Tuning an antibody against Rpo11

The target is the archaeal DNA-directed RNA polymerase subunit Rpo11, with this sequence: MEIKVLENEKNRLRFEIVGGSHTLANMITKELWNEGDVTVSGYNLMHPQTQNIVILLETTKKDPKKVLLETLSSIKKKNTEFKTQFAKAMK

The starting antibody Fv, numbered sequentially along each chain, is: VH: QITLKESGPTLVKPTQTLTLTCTVSGFSLTGYNVHWIRQPPGKALEWLGVIFYNGNKRYNAAFMSRLTITKDNSKNQVVLTMNNMDPVDTATYYCARNDGGPTDEWYWGQGTLVTVSS VL: DIQMTQSPSSLSASVGDRVTITCKASQDIFDYLAWYQQKPGKAPKLLIYDVSNRATGVPDRFSGSGYGTDFTFTISSLQPEDIATYFCQQDKRGPYTFGQGTKLEIK

Predicted complex (target, then binder):
Amino acid sequence: MEIKVLENEKNRLRFEIVGGSHTLANMITKELWNEGDVTVSGYNLMHPQTQNIVILLETTKKDPKKVLLETLSSIKKKNTEFKTQFAKAMK
Amino acid sequence: QITLKESGPTLVKPTQTLTLTCTVSGFSLTGYNVHWIRQPPGKALEWLGVIFYNGNKRYNAAFMSRLTITKDNSKNQVVLTMNNMDPVDTATYYCARNDGGPTDEWYWGQGTLVTVSS
Amino acid sequence: DIQMTQSPSSLSASVGDRVTITCKASQDIFDYLAWYQQKPGKAPKLLIYDVSNRATGVPDRFSGSGYGTDFTFTISSLQPEDIATYFCQQDKRGPYTFGQGTKLEIK
């Protein structure tokens, strides 16, 4: 997986995930949409066979890079919580 | 000068539909987001929803079934429609724009009191 | 929804006193926290954004601190014109939510 930054502006971040997946892009963009300041969150599959994904993120006032990193932290916390709850349920 | 002004009826009967218009000046609706917020007398502010610069919308889930926010960019108007009004919906209704820059400033309308009673 | 809980709900203090109000979020809101002042019959006025940044024209006596879930608002030396209700607001996630307010009075 490689990340290529296509646009990096004050309120707009556009980047490509080379060797990404539809599943990863959907999870990231859906979680980004939960952010209050996010006005655009979406992705396009540019090359179906190679799964090159382009994500677009726009915000009103917050730094899109900061917002993206916070979103990734939130996804990580959800995974950790699920792991904990599943382990609890198996005892 | 940036201004927002709420207009519409000040008295509504239970079950009726409320329509409020926010008329803006000093900025373009194609570049900024406009929020609707209300405050019941003596109570906390309640965020109702937002219409974004690009026309996308978000609603507070508590009001989503009866709330619609629309805008007309050329008329500088944002419209709140709330169906099935109830006396508990009595509040001062505000429209507000936050500054799209790094300062995170908000520009509020003066508010309009809407009373819901028989 | 993210719930914002303020403490205290009301406060009485003398001119020149240091006043402290706290706000607790039900989940991590990082630094997405603002403080407002509201006088009777008026729209809210933004004082502090992003936890600690004073809005334009806000006196130095107003300050804020915190991160994550626990936040503090301080008036370093209370003035007569500071009689108002103060509340916090999170803008991390929709719906944006507000604290219930702290009514500040002068003795």

All structures and binding effects here are model predictions and should not be taken for experimental findings.

The first round is VL K92Y. The lysine forms salt bridges with target E35 and E70, rests against E35, and shares a backbone hydrogen bond with G36. Does the swap help or harm binding? It harms predicted binding badly. The variant has no reliable bound structure to inspect, but a bulky, neutral ring plausibly makes a poor substitute for a flexible positive side chain between acidic residues. The starting design remains the incumbent, the best so far.

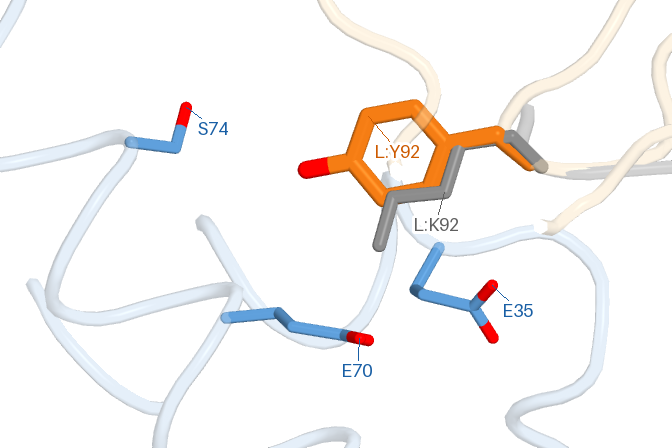
VL K92Y, with the old side chain in gray, the new one in orange, and target E35, E70 and S74 in blue. In every panel, a dashed line is a polar contact in that particular model; the text counts only contacts that most of the models share.

VL Y96 lies against target G36 and hydrogen-bonds to its backbone. Should we expect VL Y96D to leave binding intact or change it? The prediction is a large change for the worse, and the antibody can no longer be placed with confidence. Aspartate is probably too short to do the ring's job, and it would bring negative charge near target D37. The tyrosine stays.

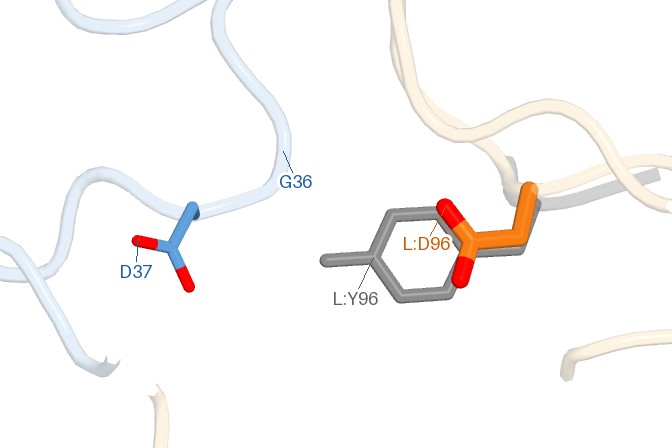
VL Y96D laid onto the earlier design's pose, beside target G36 and D37.

VH R58 hydrogen-bonds to the backbone of target W33, E35 and V38 while leaning on W33. Does VH R58K do anything to binding at all? Yes, it strengthens predicted binding, and this design becomes the incumbent. Lysine keeps the same contacts, and nearby VH F52 now meets target W33 as well. The smaller charged tip may let the surfaces settle together more closely.

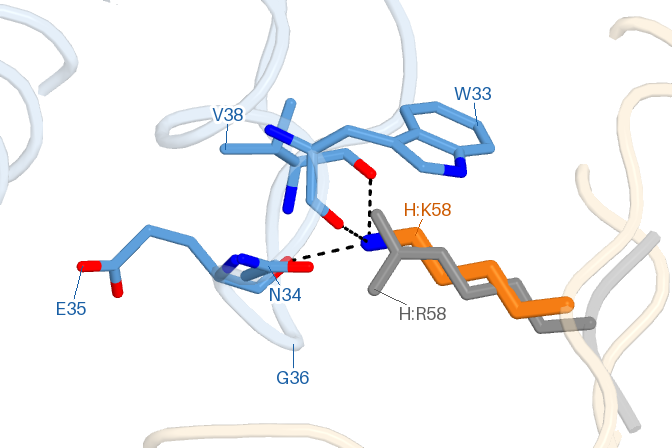
VH R58K among target W33, N34, E35, G36 and V38.

VH Y53 sits against target T39 and hydrogen-bonds to both T39 and E58. Is VH Y53T expected to raise affinity or reduce it? It is expected to reduce it, so the swap is dropped. Threonine makes no lasting contact with the target, and VH F52 loses touch with target W33. Keeping a hydroxyl seems of little use without the ring that carries it out to the target's strands.

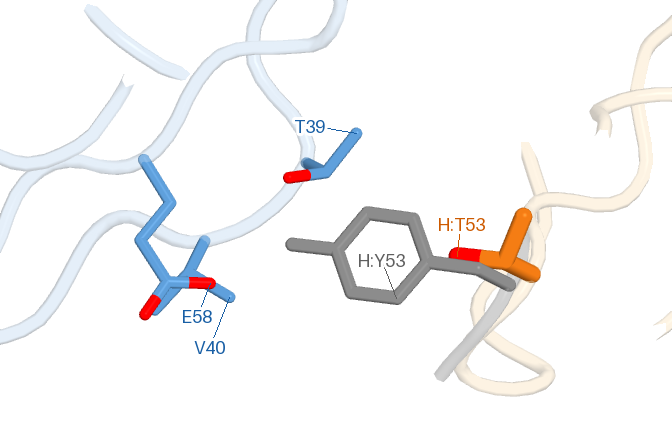
VH Y53T with target T39, V40 and E58.

In the incumbent, VL R93 forms a salt bridge with target E31 and touches N34, but also lies near the positive K78. Would you agree that VL R93K makes a better binder? The model disagrees, rating it about equal, and arginine stays. Lysine keeps the E31 and N34 contacts without the close approach to K78, which suggests that this repulsion costs little.

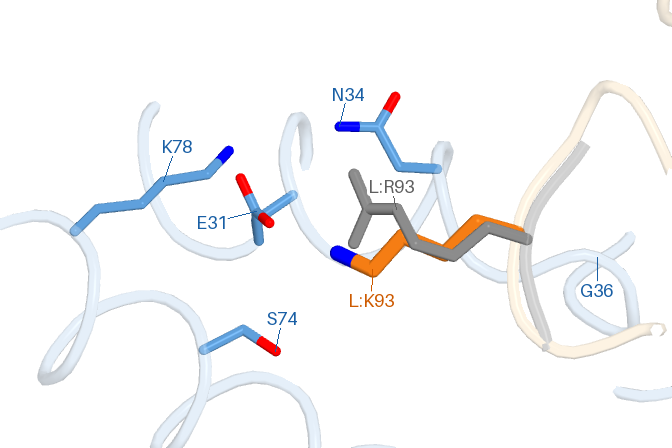
VL R93K with target E31, N34, G36, S74 and K78.

VH N54 hydrogen-bonds to the backbone of target T39. True or false: VH N54E would favor binding? False; it is predicted to disfavor binding and is set aside. Glutamate touches and hydrogen-bonds to T39, but its neighbors rearrange. VH Y53 lets go of target T39, VH F52 leaves target W33, and both now meet target T60. The longer side chain seems to make its contacts at their expense.

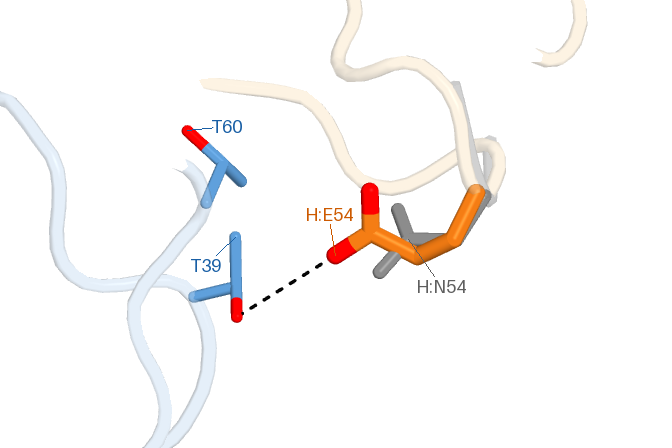
VH N54E near target T39 and T60, with the old binder laid onto the new pose.

The ring of VH F52 nestles against target W33 and T39. Does VH F52V help or harm? It does severe harm to predicted binding, leaving no trustworthy arrangement of the complex. Valine is also hydrophobic, but its short, branched side chain probably cannot fill the space left by the ring. The incumbent keeps phenylalanine.

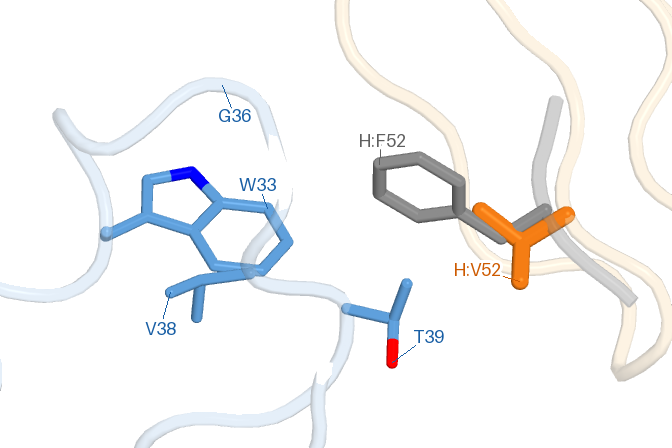
VH F52V laid onto the earlier design's pose, with target W33, G36, V38 and T39.

The next round combines VH N98L with VL Y32N/K92L. VH N98 only grazes target T60 and K61, VL Y32 rests on target K62 and E70 and hydrogen-bonds to E70, and VL K92 holds target E35, G36 and E70. Will binding stay intact or change? It changes for the worse in the model, and none of the swaps is kept.

VL N32 hydrogen-bonds to target K62 and E70 but lacks the ring's packing. VL L92 still touches target E35 and keeps the backbone bond to G36, but forms no salt bridges. Among other shifts, target K62 trades VL D50 for VL D91, and VH N54 loses its bond to target T39. The missing charge and ring are plausible causes, though the swaps cannot be judged separately.

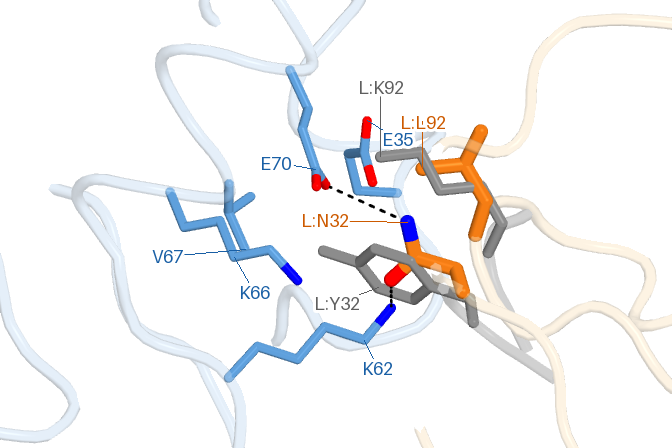
VL Y32N/K92L with target E35, K62, K66, V67 and E70.

VL R93 still pairs with target E31 and touches N34, close to K78. Does VL R93S make any difference? Yes, it weakens predicted binding, so the incumbent stands. Serine only brushes target N34, E35 and G36, the E31 salt bridge is gone, and VL K92 loses its bridge to target E70. Since lysine is tolerated here, a long, positive side chain appears to be what matters.

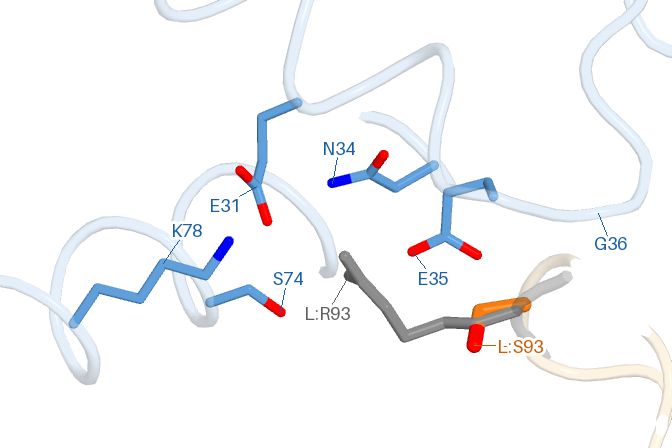
VL R93S with target E31, N34, E35, G36, S74 and K78.

VL G94 makes only glancing contact with target N34 and G36. Is VL G94N expected to enhance affinity or reduce it? It is expected to enhance it, and the swap joins VH R58K in the incumbent. The asparagine's backbone hydrogen-bonds to the backbone of target N34. Because the side chain takes no part in that bond, the benefit may come from replacing flexible glycine with a residue that steadies the loop in a suitable shape.

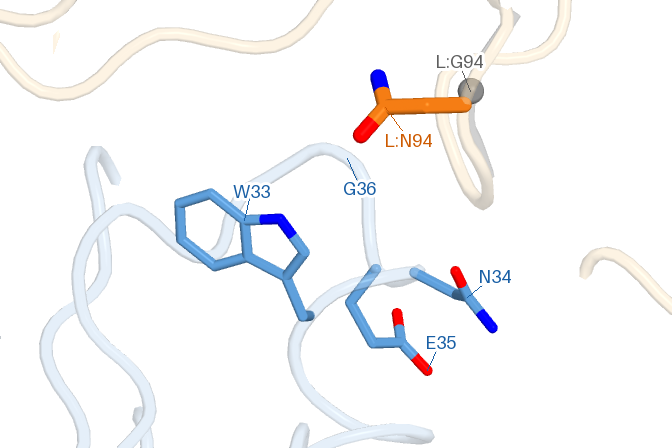
VL G94N beside target W33, N34, E35 and G36.

Now VH K58R/G101L comes together with VL N94A. VH K58 grips the backbone of target W33, E35 and V38, VH G101 has no consistent partner, and VL N94 makes the backbone bond to target N34. Is it fair to claim that this variant binds better? No; it is predicted to bind far worse and is discarded. With no dependable bound structure, contacts cannot explain the drop. Restoring arginine undoes an earlier gain, but either of the other swaps could also contribute.

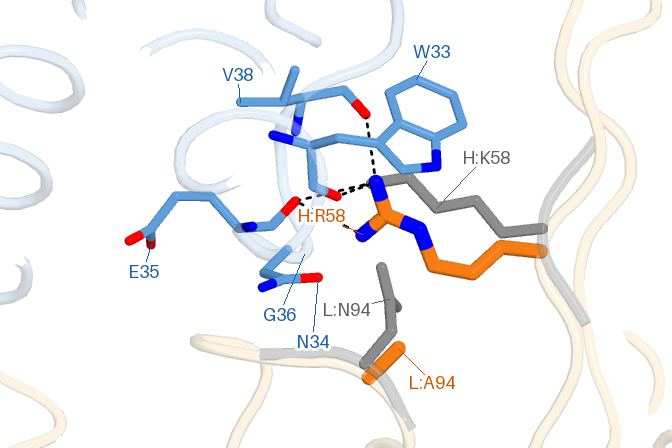
VH K58R and VL N94A with target W33, N34, E35, G36 and V38.

VL R93K returns, this time with asparagine next door. The arginine still bridges to target E31, touches N34 and sits near K78. True or false: lysine would now favor binding? False; computed binding is essentially unaffected, and arginine is retained. Lysine keeps the E31 and N34 contacts and adds packing and a salt bridge with target E35. That extra pairing may barely repay the cost of drawing charged groups away from water.

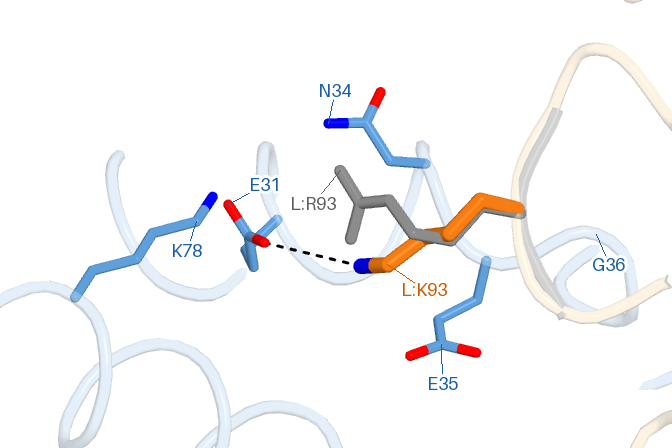
VL R93K with target E31, N34, E35, G36 and K78.

Another round pairs VH G101E with VL D31W/N94Y. VH G101 has no regular contact, VL D31 forms a salt bridge with target K66 while lying near the acidic E70, and VL N94 bonds to the backbone of target N34. Does the combination help or harm? It harms predicted binding, and the incumbent holds.

The new contacts look attractive. VH E101 pairs with target K10, VL W31 lies on target E70, and VL Y94 keeps the backbone bond, spreads over target N34, E35 and G36, and bonds to the backbone of D37. However, the K66 salt bridge disappears, VH K58 loses its bonds to target E35 and V38 while gaining one to N34, and VL D50 parts from target K61. These losses may outweigh the gains, although no single swap can be blamed.

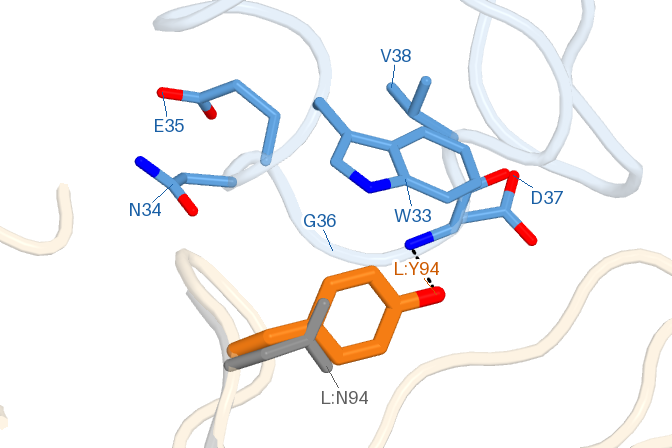
VL N94Y along target W33, N34, E35, G36, D37 and V38.

VL Y96 continues to cover target G36 and bond to its backbone. Should VL Y96K leave binding intact or change it? Expect a change for the worse, so tyrosine stays. Lysine scarcely reaches G36, and VL D91 ends up near the like charge of target D37. With both aspartate and lysine faring poorly, this position seems to need the ring and its hydroxyl more than a charge of either sign.

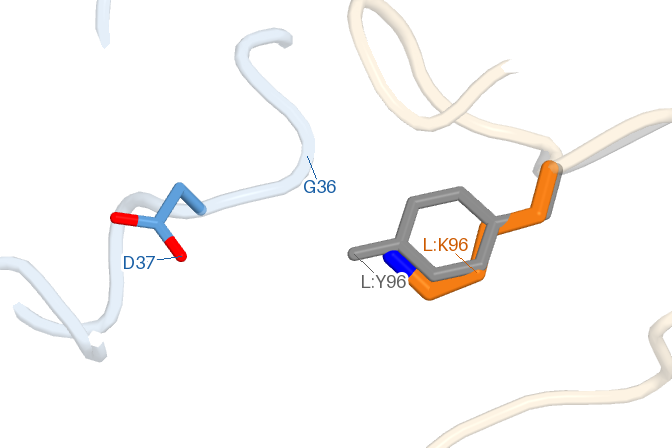
VL Y96K beside target G36 and D37.

In the current incumbent, VH F52 rests on target T39. Does VH F52L do anything to binding? Not really; it is predicted to be neutral, and the incumbent is unchanged. Leucine keeps the T39 contact, although VH N56 loses its bond to that residue's backbone. An aromatic ring is apparently dispensable here, provided the side chain reaches farther than valine.

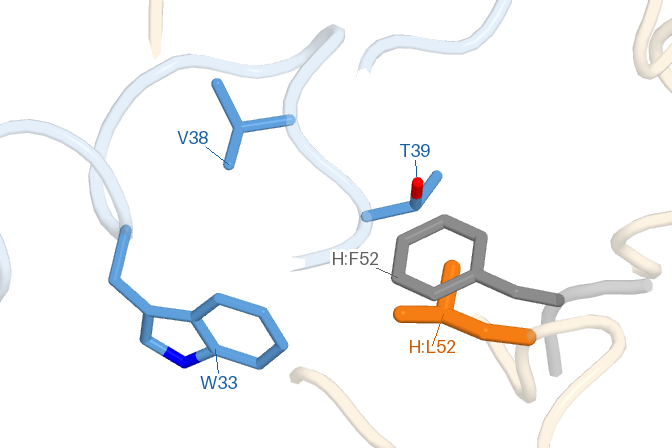
VH F52L with target W33, V38 and T39.

VH F52W puts a larger ring in place of the same phenylalanine on target T39. Is that expected to increase affinity or lower it? It is expected to lower it, and the swap is dropped. Tryptophan touches both T39 and target T60, so the contacts alone do not explain the decline. Alongside valine and leucine, it suggests a space best suited to a medium-sized hydrophobic residue.

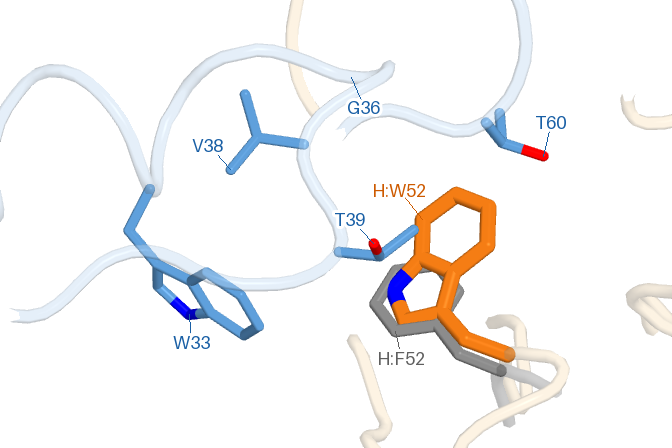
VH F52W with target W33, G36, V38, T39 and T60.

Next, VH F52L/N98L is combined with VL F30Y. VH F52 lies on target T39, VH N98 just skims target T60, and VL F30 sits against target E70. Would you agree that this variant is the better binder? The prediction agrees, and all three swaps enter the incumbent.

VH L52 touches target W33 as well as T39, VL Y30 stays against target E70, and VH L98 has no persistent target contact. Meanwhile, VH N56 loses its bond to target T39, and VH D104 no longer presses on target K61. The source of the gain is unclear: VH F52L is neutral alone, and the other swaps have no separate test. They may subtly improve how the loops fit together.

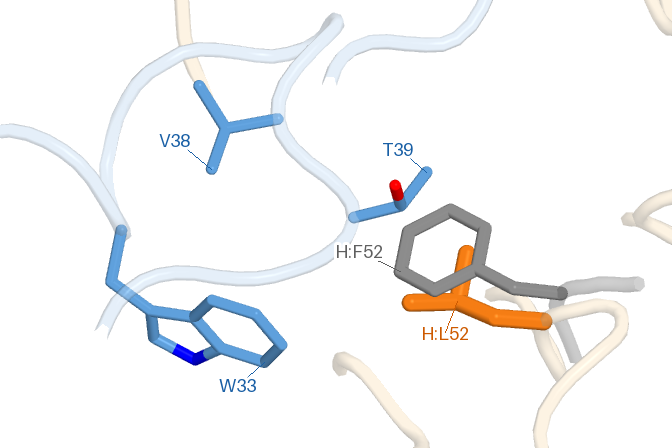
VH F52L in the combined variant, with target W33, V38 and T39.

VH G101D is tried with VL Y49W/N94M. Neither VH G101 nor the framework residue VL Y49 holds on to the target, while VL N94 has its backbone bond to target N34. True or false: these swaps would favor binding? False; they are predicted to disfavor it strongly and are not kept. The model finds no convincing placement, so the cause remains open. Both earlier rounds that change VH 101 and VL 94 together also lose, but none separates their effects.

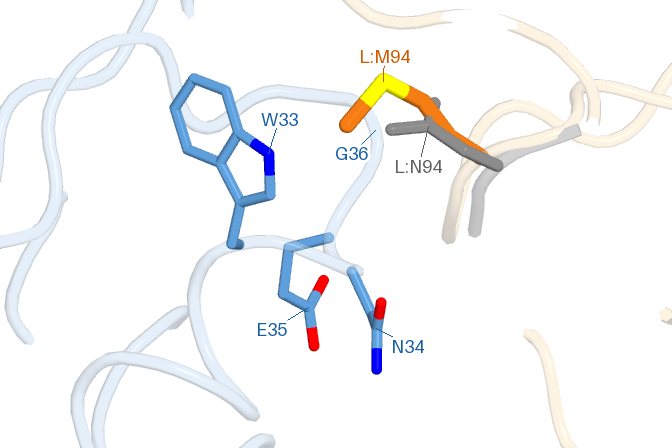
VL N94M laid onto the earlier design's pose, with target W33, N34, E35 and G36.

The best design overall carries VH F52L/R58K/N98L and VL F30Y/G94N. Its interface is modelled with confidence, and it is predicted to bind far better than the start. Its sequence is: VH: QITLKESGPTLVKPTQTLTLTCTVSGFSLTGYNVHWIRQPPGKALEWLGVILYNGNKKYNAAFMSRLTITKDNSKNQVVLTMNNMDPVDTATYYCARLDGGPTDEWYWGQGTLVTVSS VL: DIQMTQSPSSLSASVGDRVTITCKASQDIYDYLAWYQQKPGKAPKLLIYDVSNRATGVPDRFSGSGYGTDFTFTISSLQPEDIATYFCQQDKRNPYTFGQGTKLEIK

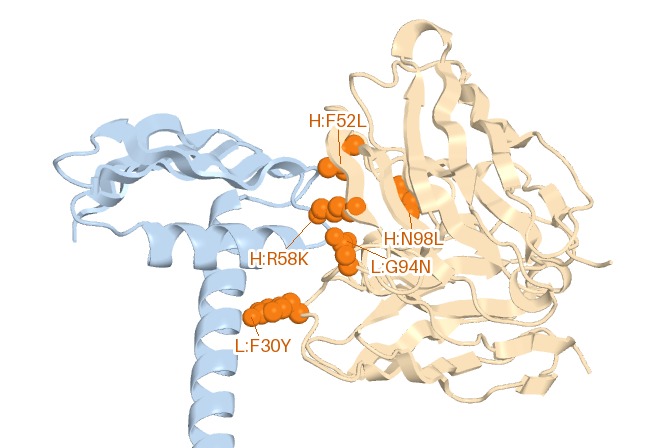
The whole final complex, with the target in pale blue, the binder in pale orange, and side chains that differ from the start as orange spheres.

The predictions favor a binder that grips the target's backbone from W33 to T39. That means lysine over arginine at VH 58, tyrosine at VL 96 against target G36, and asparagine over glycine at VL 94. Around target T39, they favor leucine or phenylalanine at VH 52, a tyrosine at VH 53 that also reaches target E58, and asparagine at VH 54.

They also favor matching the surrounding charges. Lysine at VL 92 pairs with target E35 and E70, and either arginine or lysine at VL 93 serves target E31. The best design keeps VL D31 and D50 facing the target's lysines and VL Y32 against target K62 and E70, though none is tested alone. VH L98 and VL Y30 are supported only as a set with VH L52.

The changes to avoid, by these predictions, are shortening the side chain at VH 53 or VL 93, putting a charge at VL 96 or glutamate at VH 54, replacing VL K92 with tyrosine, and going as small as valine or as large as tryptophan at VH 52. Extra contacts alone do not promise better predicted binding, especially when they disturb the hydrogen bonds and salt bridges already in place.